# Fitting an antibody to an acidic helical surface

How do you bind a surface where carboxylates sit right beside exposed hydrophobic side chains? The charges are costly to take out of water, while their greasy neighbours prefer to be covered. That is the problem posed by our target, a DUF7344 domain-containing protein from Halobacteriales.

Here is the target sequence: MATTSSSGDRTEQGLPEEVVADLLSDDTRRRALSILADRGEPVVVADLAAAVLAAQRDIEPAAVPDSARDELTEELFTEHLPKLTATDVVAYDSMVGTVEIQRRDAVPTDLR

And here is our starting antibody Fv: VH: QITLKESGPTLVKPTQTLTLTCTFSGFESKQGRPMSSWIRQPPGKALEWLASILNKKMKSYNPSLKSRLTVTKDTSKNQVVLTMTNMDPVDTATYYCARLFKRYFEYWGQGTLVTVSS VL: DIQMTQSPSSLSTSVGDRVTITCRASQDILMNPAWYQQKPGKAPKLLIYDNFRLTSGVASRFSGSGSGTDFTFTISSLQPEDVATYFCQQRFFPQATFGQGTKLEIK

Modelled complex:
């Protein structure tokens, strides 16, 4: 049994609560995680962007304007996915350009 | 503030592998590590983006050069390393590293000219 | 994927003149391009980004405008230190693309 201490234990038990809170502090990041968790399979970043916008605007993904999708695609890639990959919550495949959830336990049950 | 410096060989023979290092300095540890990119410019020609690394697990590559490029990050040394295989005289260029901020190349190193010739 | 075509490829004009450089995307890029200045022998410098915002320390004579596929970079009154090559840049993902550049000289 690992004992509690300020130095932490050798075995990863899960993400610290403050890390999870930071990951979920952004509405776009929360929505993206929910979509990835729901799909359970790799998603192209642009398709993830379209799905996030579709959910936010209550429209079909095909109705999402290309400009909005492209803007959010770059935002996901440069501002959100780096945090999510650094914590291993999602994996990004640099060869294919896809994102897949890795740690469903970091997503609140009400978003899954 | 943040500065970048490219280092590596200036002369490479055809078919050899080029390895370039970008060293970051002047950033505070609590600000996190900068995202970076490699861009090259053949003499008198346009800029060509090569690769970006946002963290050790998140990279992107120019599709036309993807099979020849690898970018890695050594956070302990504040370095990003570009490897480009099978160099050819057409790859002669000034190679820059730059700080990636969102979708823009905010700060650039001074560049290093790499000549590929027999 | 998306190509950025600049015109003119070179321009020679007088100090004090208004300079206009255009950048055309091969399809609606749906975001405003960035503009870079590269003086001879130097690295590029970011001048304009995002919603036509000037980078800190950039002179107010520089501006950008446009929408859709057609974008314009303007120097309202050319100064001697503005001799450089200017590049537009659009899209970062899946790949960043630059225009071919416009070489600006003084007569």
């Amino acid at each position: 049994m690992a004992t509690t201490s300020s130095s932490g234990d050798r075995t990863e038990q899960g993400l610290p609560e403050e890390v999870v809170a930071d990951l979920l502090s952004d509405d776009t990041r929360r929505r993206a995680l929910s979509i990835l968790a729901d799909r359970g399979e790799p998603v192209v970043v642009a398709d993830l962007a379209a799905a996030v916008l579709a959910a936010q605007r209550d429209i079909e993904p095909a109705a999402v304007p290309d400009s909005a999708r492209d803007e959010l695609t770059e935002e996901l890639f440069t501002e959100h996915l780096p945090k999510l990959t650094a914590t291993d919550v999602v994996a990004y495949d640099s060869m294919v350009g896809t994102v897949e959830i890795q740690r469903r336990d970091a997503v609140p049950t009400d978003l899954r | 503030q943040i500065t970048l410096k490219e280092s590596g060989p200036t002369l490479v023979k055809p078919t050899q592998t080029l390895t370039l290092t970008c060293t970051f300095s002047g950033f505070e540890s609590k600000q996190g590590r900068p995202m970076s990119s490699w861009i090259r410019q053949p003499p008198g020609k346009a800029l060509e983006w090569l690769a970006s690394i946002l963290n050790k697990k998140m990279k992107s590559y120019n599709p036309s050069l993807k099979s020849r490029l690898t970018v890695t990050k050594d956070t302990s040394k504040n370095q990003v390393v570009l490897t480009m295989t099978n160099m050819d005289p057409v790859d002669t260029a000034t190679y820059y590293c730059a700080r990636l901020f969102k979708r823009y190349f905010e700060y650039w190193g001074q560049g290093t000219l790499v000549t590929v010739s027999s | 994927d998306i190509q950025m075509t600049q015109s003119p490829s070179s321009l020679s004009t007088s100090v004090g003149d208004r300079v206009t450089i255009t950048c055309r995307a091969s399809q609606d890029i749906l975001m405003n391009p960035a503009w870079y200045q590269q003086k001879p022998g130097k690295a590029p410098k970011l001048l304009i980004y995002d919603n036509f915002r000037l980078t800190s320390g950039v002179a107010s004579r520089f501006s950008g405008s446009g929408s859709g596929t057609d974008f314009t970079f303007t120097i309202s009154s050319l100064q001697p230190e503005d001799v450089a090559t200017y590049f537009c840049q659009q899209r970062f993902f899946p790949q960043a693309t630059f225009g071919q550049g416009t070489k600006l000289e003084i007569k």

Every structure and outcome you will meet is computed, and none comes from an experiment. Numbering runs sequentially along each chain. Binder residues carry VH or VL, and the others belong to the target.

The site is mostly helical, with acidic D70 and E74 alongside hydrophobic F77, L81 and P82. A strand supplies Y92, and loops supply D88, S94 and M95. In each trial we edit the best design so far, the parent, and compare the result with it.

## Trial 1

VH K57D/VH M58F/VL L30F is strongly disfavored by the calculation. In the parent, VH K57 forms a salt bridge with D88, VH M58 nestles among F77, L81, P82 and Y92, and VL L30 rests against S67. The variant cannot be placed reliably. Aspartate facing D88 plausibly brings repulsion, but we cannot separate the three edits.

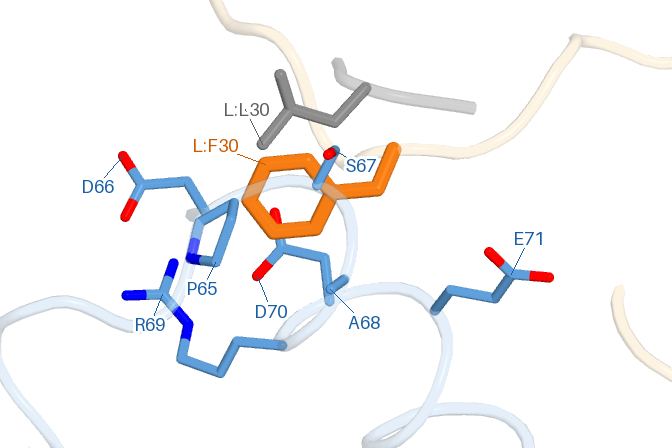
VL L30F is overlaid on the parent's pose near target D66, S67 and D70, with the old side chain gray, the new one orange and target residues blue. Dashes in these pictures mark polar contacts in a single prediction; only those that persist from model to model count as bonds in the text.

## Trial 2

With VL L30V/VL F92V, predicted affinity increases. In CDR-L1, the smaller valine still meets S67. In CDR-L3, VL V92 only grazes D70, giving up the phenylalanine's contacts with F77 and T78 and its backbone hydrogen bond to E74. Elsewhere, VL M31 leaves E74, and VH K57 gains a hydrogen bond to the T85 backbone. These contacts do not readily explain the gain. We carry both edits forward.

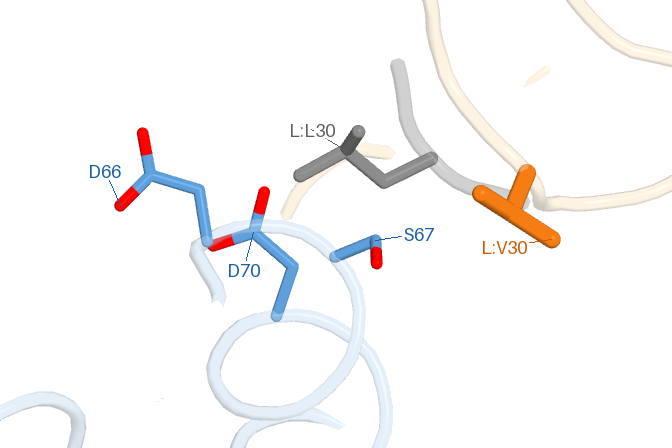
VL L30V is shown with target D66, S67 and D70.

## Trial 3

VH L54H/VH N55Y/VH S60F makes the modelled interface deteriorate sharply. All three lie in CDR-H2. The histidine finds the T78 backbone but loses leucine's contacts with F77 and P82. The tyrosine leans on P82 without asparagine's hydrogen bonds to that residue's backbone and to T85, while the phenylalanine stays against F77. VH K59 also loses its backbone bond to S94, so the added bulk may displace the loop.

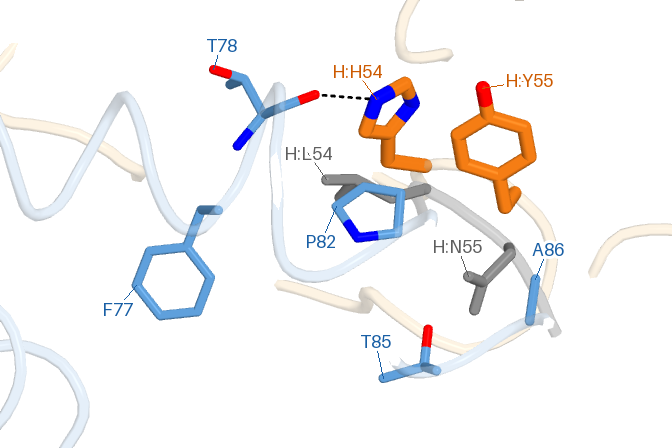
VH L54H/VH N55Y appears beside target F77, T78, P82 and T85.

## Trial 4

VH N55S/VH K57D is predicted to weaken binding greatly. No dependable pose emerges, so we reason from the parent, where these residues engage P82, T85 and D88. Serine may fall short of asparagine's partners, and aspartate again puts a negative charge where lysine pairs with D88.

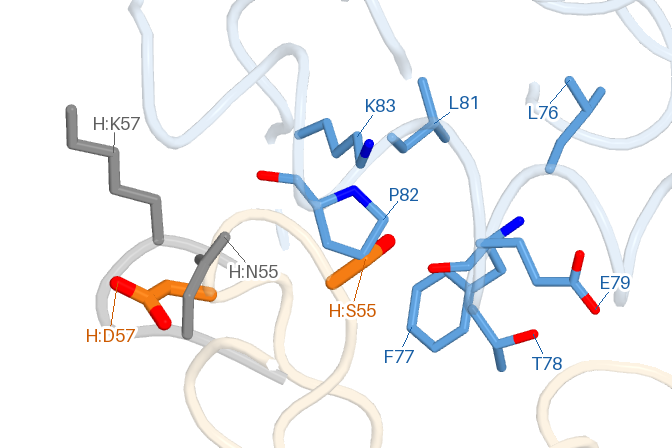
VH N55S/VH K57D is superimposed on the parent's pose, near target L81, P82 and K83.

## Trial 5

The modelled interface improves with VH S60T/VH L100I. The threonine lightly brushes F77 and Y92, where serine contacts F77. Neither leucine nor isoleucine at VH 100, in CDR-H3, holds a steady target contact, so the benefit may be indirect. VH R103 gains a salt bridge with E74, and VL F93 adds contacts with E74 and T78, although VH L54 and VH K57 give up some contact. Both edits join the parent.

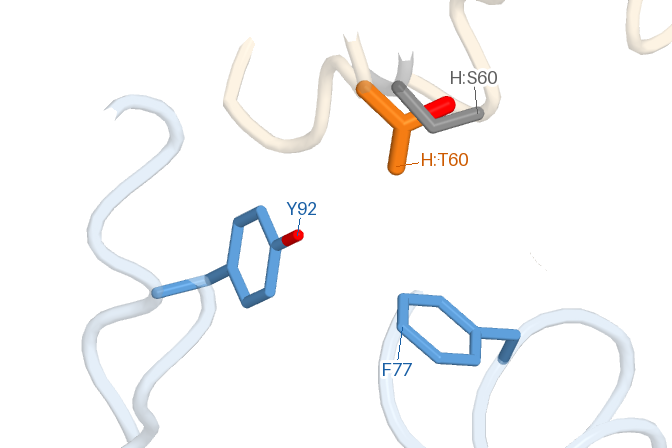
VH S60T is drawn with target F77 and Y92.

## Trial 6

With VL V30L/VL M31W, predicted affinity decreases steeply. The leucine keeps S67 but loses valine's contact with D70. The tryptophan lies against D70 and E71, whereas methionine has no lasting partner. A new contact, then, does not guarantee a gain. Perhaps two enlarged neighbours fit poorly together, or cover carboxylates without compensating hydrogen bonds.

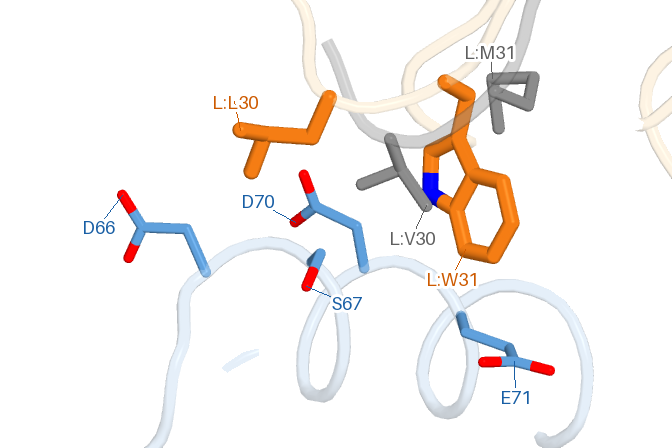
VL V30L/VL M31W is shown beside target D66, S67, D70 and E71.

## Trial 7

The calculation strongly disfavors VH N55L/VL V30S, and leaves its placement uncertain. Leucine is about the size of asparagine, but its side chain cannot hydrogen-bond to P82 or T85. Serine offers less nonpolar surface than valine to S67 and D70. Either loss could matter.

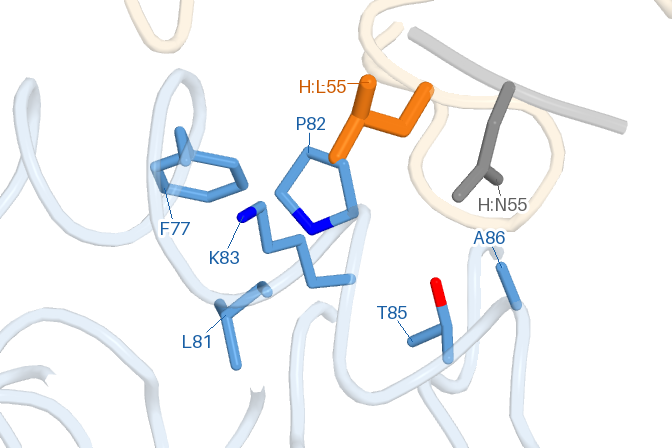
VH N55L is laid over the parent's pose, beside target P82, T85 and A86.

## Trial 8

VH R103E/VL V92L is predicted to weaken binding substantially. The parent's arginine holds E74 through a salt bridge and a backbone hydrogen bond. Glutamate loses these and brings its own negative charge close to E74. VL L92 gains a backbone bond to E74, so repulsion at VH 103 looks the likelier cause, though it is not isolated.

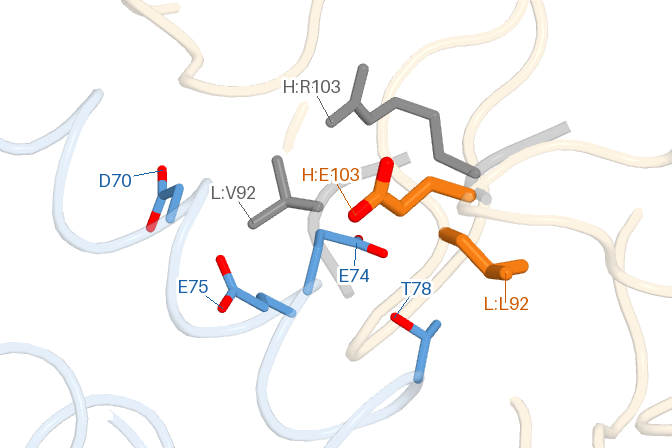
VH R103E/VL V92L appears with target D70, E74, E75 and T78.

## Trial 9

VH M58P/VH K59W is heavily disfavored, and yields no trustworthy pose. Consider what the parent has here: methionine reaches into the hydrophobic patch, while the backbone of VH K59 bonds to S94. Proline shortens that reach and constrains the backbone, which could disturb both interactions. The bulky tryptophan may add to the difficulty.

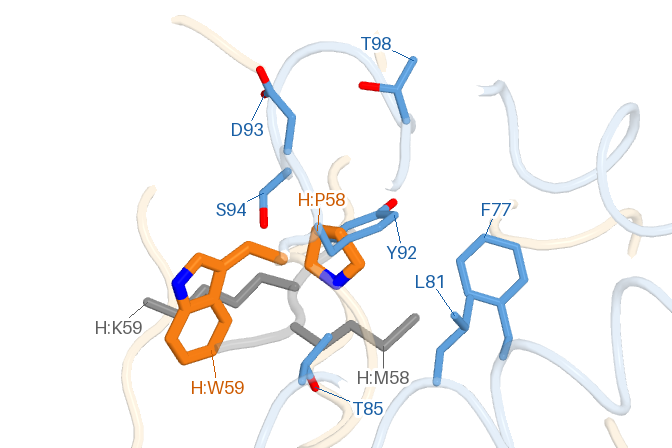
VH M58P/VH K59W is overlaid on the parent's pose, with target F77, L81, Y92 and S94.

## Trial 10

Predicted affinity decreases markedly with VH M58Y/VL V30F. Aromatic rings replace the flexible methionine beside L81 and Y92 and the compact valine beside S67 and D70. Crowding is a reasonable guess, but without a reliable pose we cannot say where it occurs.

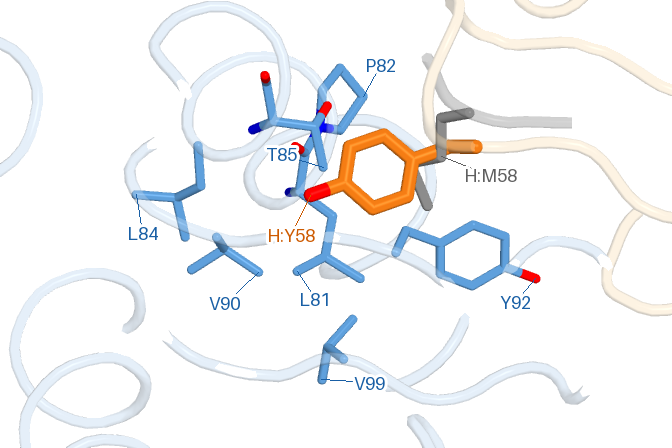
VH M58Y is placed on the parent's pose among target L81, P82, T85 and Y92.

## Trial 11

With VH M35T/VH K102H, the modelled interface deteriorates. The methionine, in CDR-H1, rests on T78, and the lysine, in CDR-H3, skims E74 and T78. Neither replacement keeps a steady contact, plausibly because both are shorter. VL Q27 picks up a hydrogen bond to D70, while VL V30 loses touch with that residue.

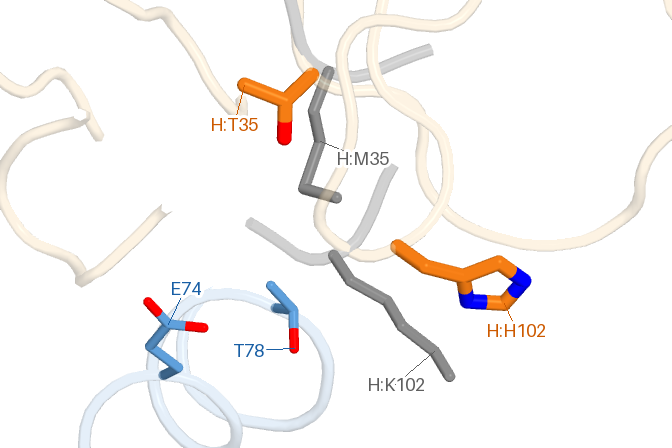
VH M35T/VH K102H is drawn beside target E74 and T78.

## Trial 12

VH M58Y/VL F93S is disfavored by a wide margin, with no well-defined pose. Tyrosine again replaces methionine at the hydrophobic patch, and serine removes the CDR-L3 ring that lies across E74, F77 and T78. Both parent residues touch F77, so the pair may uncover it from two sides.

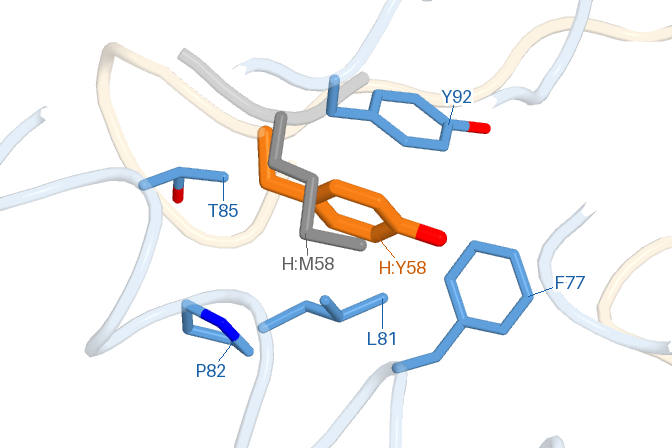
VH M58Y is superimposed on the parent's pose, with target F77, L81, P82 and Y92.

## Trial 13

VH S36A/VL F93S brings a large decrease in predicted affinity. VL S93 still reaches F77 but loses E74 and T78. VL V30 also leaves D70, although VL R91 gains a salt bridge there. VH 36 has no stable target contact before or after, which points toward the missing ring without excluding an internal effect of alanine.

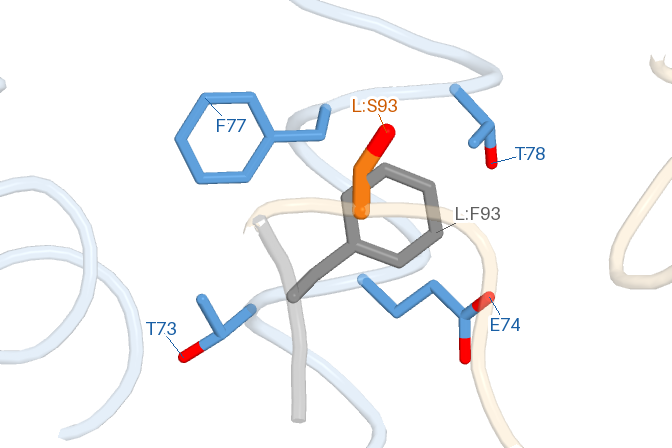
VL F93S is shown with target T73, E74, F77 and T78.

## Trial 14

The modelled interface deteriorates severely with VH T60S/VL V30L/VL M31W. The leucine adds contact with E71, and the tryptophan spreads over D70, E71 and E74. On the other chain, VH S60 lacks threonine's light contacts, VH L54 leaves F77, and VH K59 and VH K66 lose their hydrogen bonds to S94 and M95. Extra bulk in CDR-L1 may be accommodated at the expense of VH.

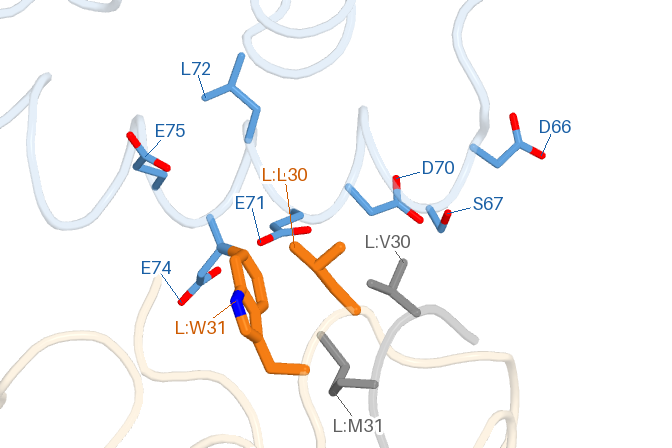
VL V30L/VL M31W appears beside target S67, D70, E71 and E74.

## Trial 15

VH T60S/VH I100F/VL M31W is predicted to strengthen binding. The tryptophan now lies along S67, D70 and E71 and hydrogen-bonds to D70, an interaction well suited to its indole NH. VH F100 just reaches E74, and VH S60 brushes F77. VH M35 gains F77 and VH K57 regains the T85 backbone, while VH N55 loses its hydrogen bonds. All three edits go forward.

Notice that this variant differs from trial 14 only in having valine at VL 30 and phenylalanine at VH 100. The tryptophan's value therefore seems to depend on its surroundings, but we cannot credit either difference alone.

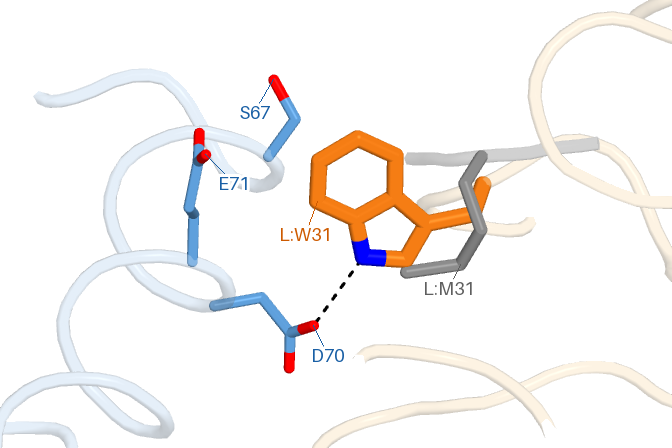
VL M31W is shown with target S67, D70 and E71, the old binder overlaid on the new pose.

## Trial 16

VH K57D/VL V30F/VL W31F is strongly disfavored by the calculation. The aspartate loses lysine's hold on T85 and D88, and phenylalanine at VL 31 cannot supply tryptophan's hydrogen bond to D70. The Fv adopts a different pose, with VL F30 against L53, R57, P65 and A68, and VL F31 against L53, A68 and E71. Losing polar anchors on both chains may explain the move.

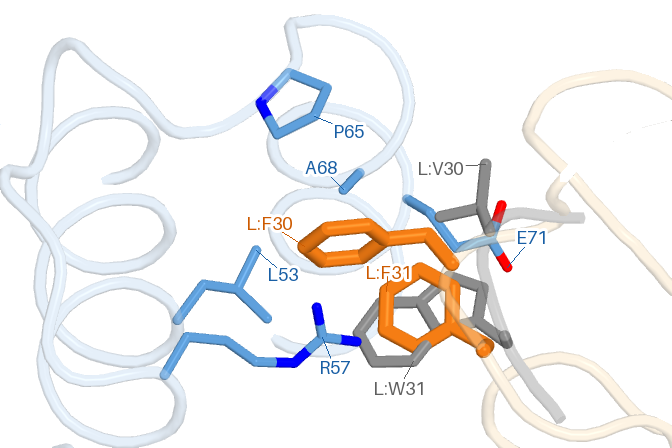
VL V30F/VL W31F is drawn with target L53, R57, P65, A68 and E71, the old binder overlaid on the new pose.

## What this target asks of a binder

The best design overall comes from trial 15, and the calculation favors it greatly over the start. It carries VH L100F/VL L30V/VL M31W/VL F92V, with VH 60 back at serine.

Here is its sequence: VH: QITLKESGPTLVKPTQTLTLTCTFSGFESKQGRPMSSWIRQPPGKALEWLASILNKKMKSYNPSLKSRLTVTKDTSKNQVVLTMTNMDPVDTATYYCARFFKRYFEYWGQGTLVTVSS VL: DIQMTQSPSSLSTSVGDRVTITCRASQDIVWNPAWYQQKPGKAPKLLIYDNFRLTSGVASRFSGSGSGTDFTFTISSLQPEDVATYFCQQRVFPQATFGQGTKLEIK

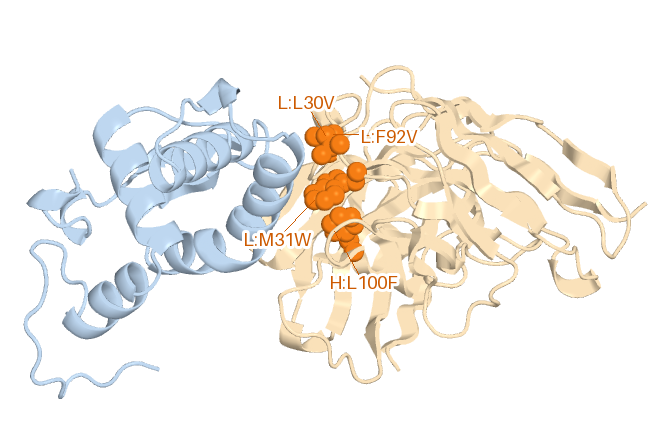
The whole final complex shows the target in pale blue, the binder in pale orange and side chains that differ from the start as orange spheres.

So let us return to our chemical problem. For the acids, the predictions favor positive charges and hydrogen-bond donors: VH K57 at D88, VL R91 at D70 and E74, and VL W31 at D70, with a compact valine beside it at VL 30.

For the hydrophobic patch, they favor flexible methionine at VH 58 and an aromatic ring at VL 93, both meeting F77, supported by nonpolar VH M35 and VH L54. At the edge, VH K59 bonds to Y92 through its backbone, and framework residue VH K66 holds M95. Asparagine remains the supported choice at VH 55, though its hydrogen bonds are absent from the final model and may not be the reason.

The predictions argue against acids at VH 57 or VH 103, proline or aromatics at VH 58, serine at VL 93, and extra bulk at VL 30. Because every trial combines edits, each of these preferences is an inference. Together, they favor a binder that covers the patch around F77 closely and offers polar partners to the carboxylates beside it.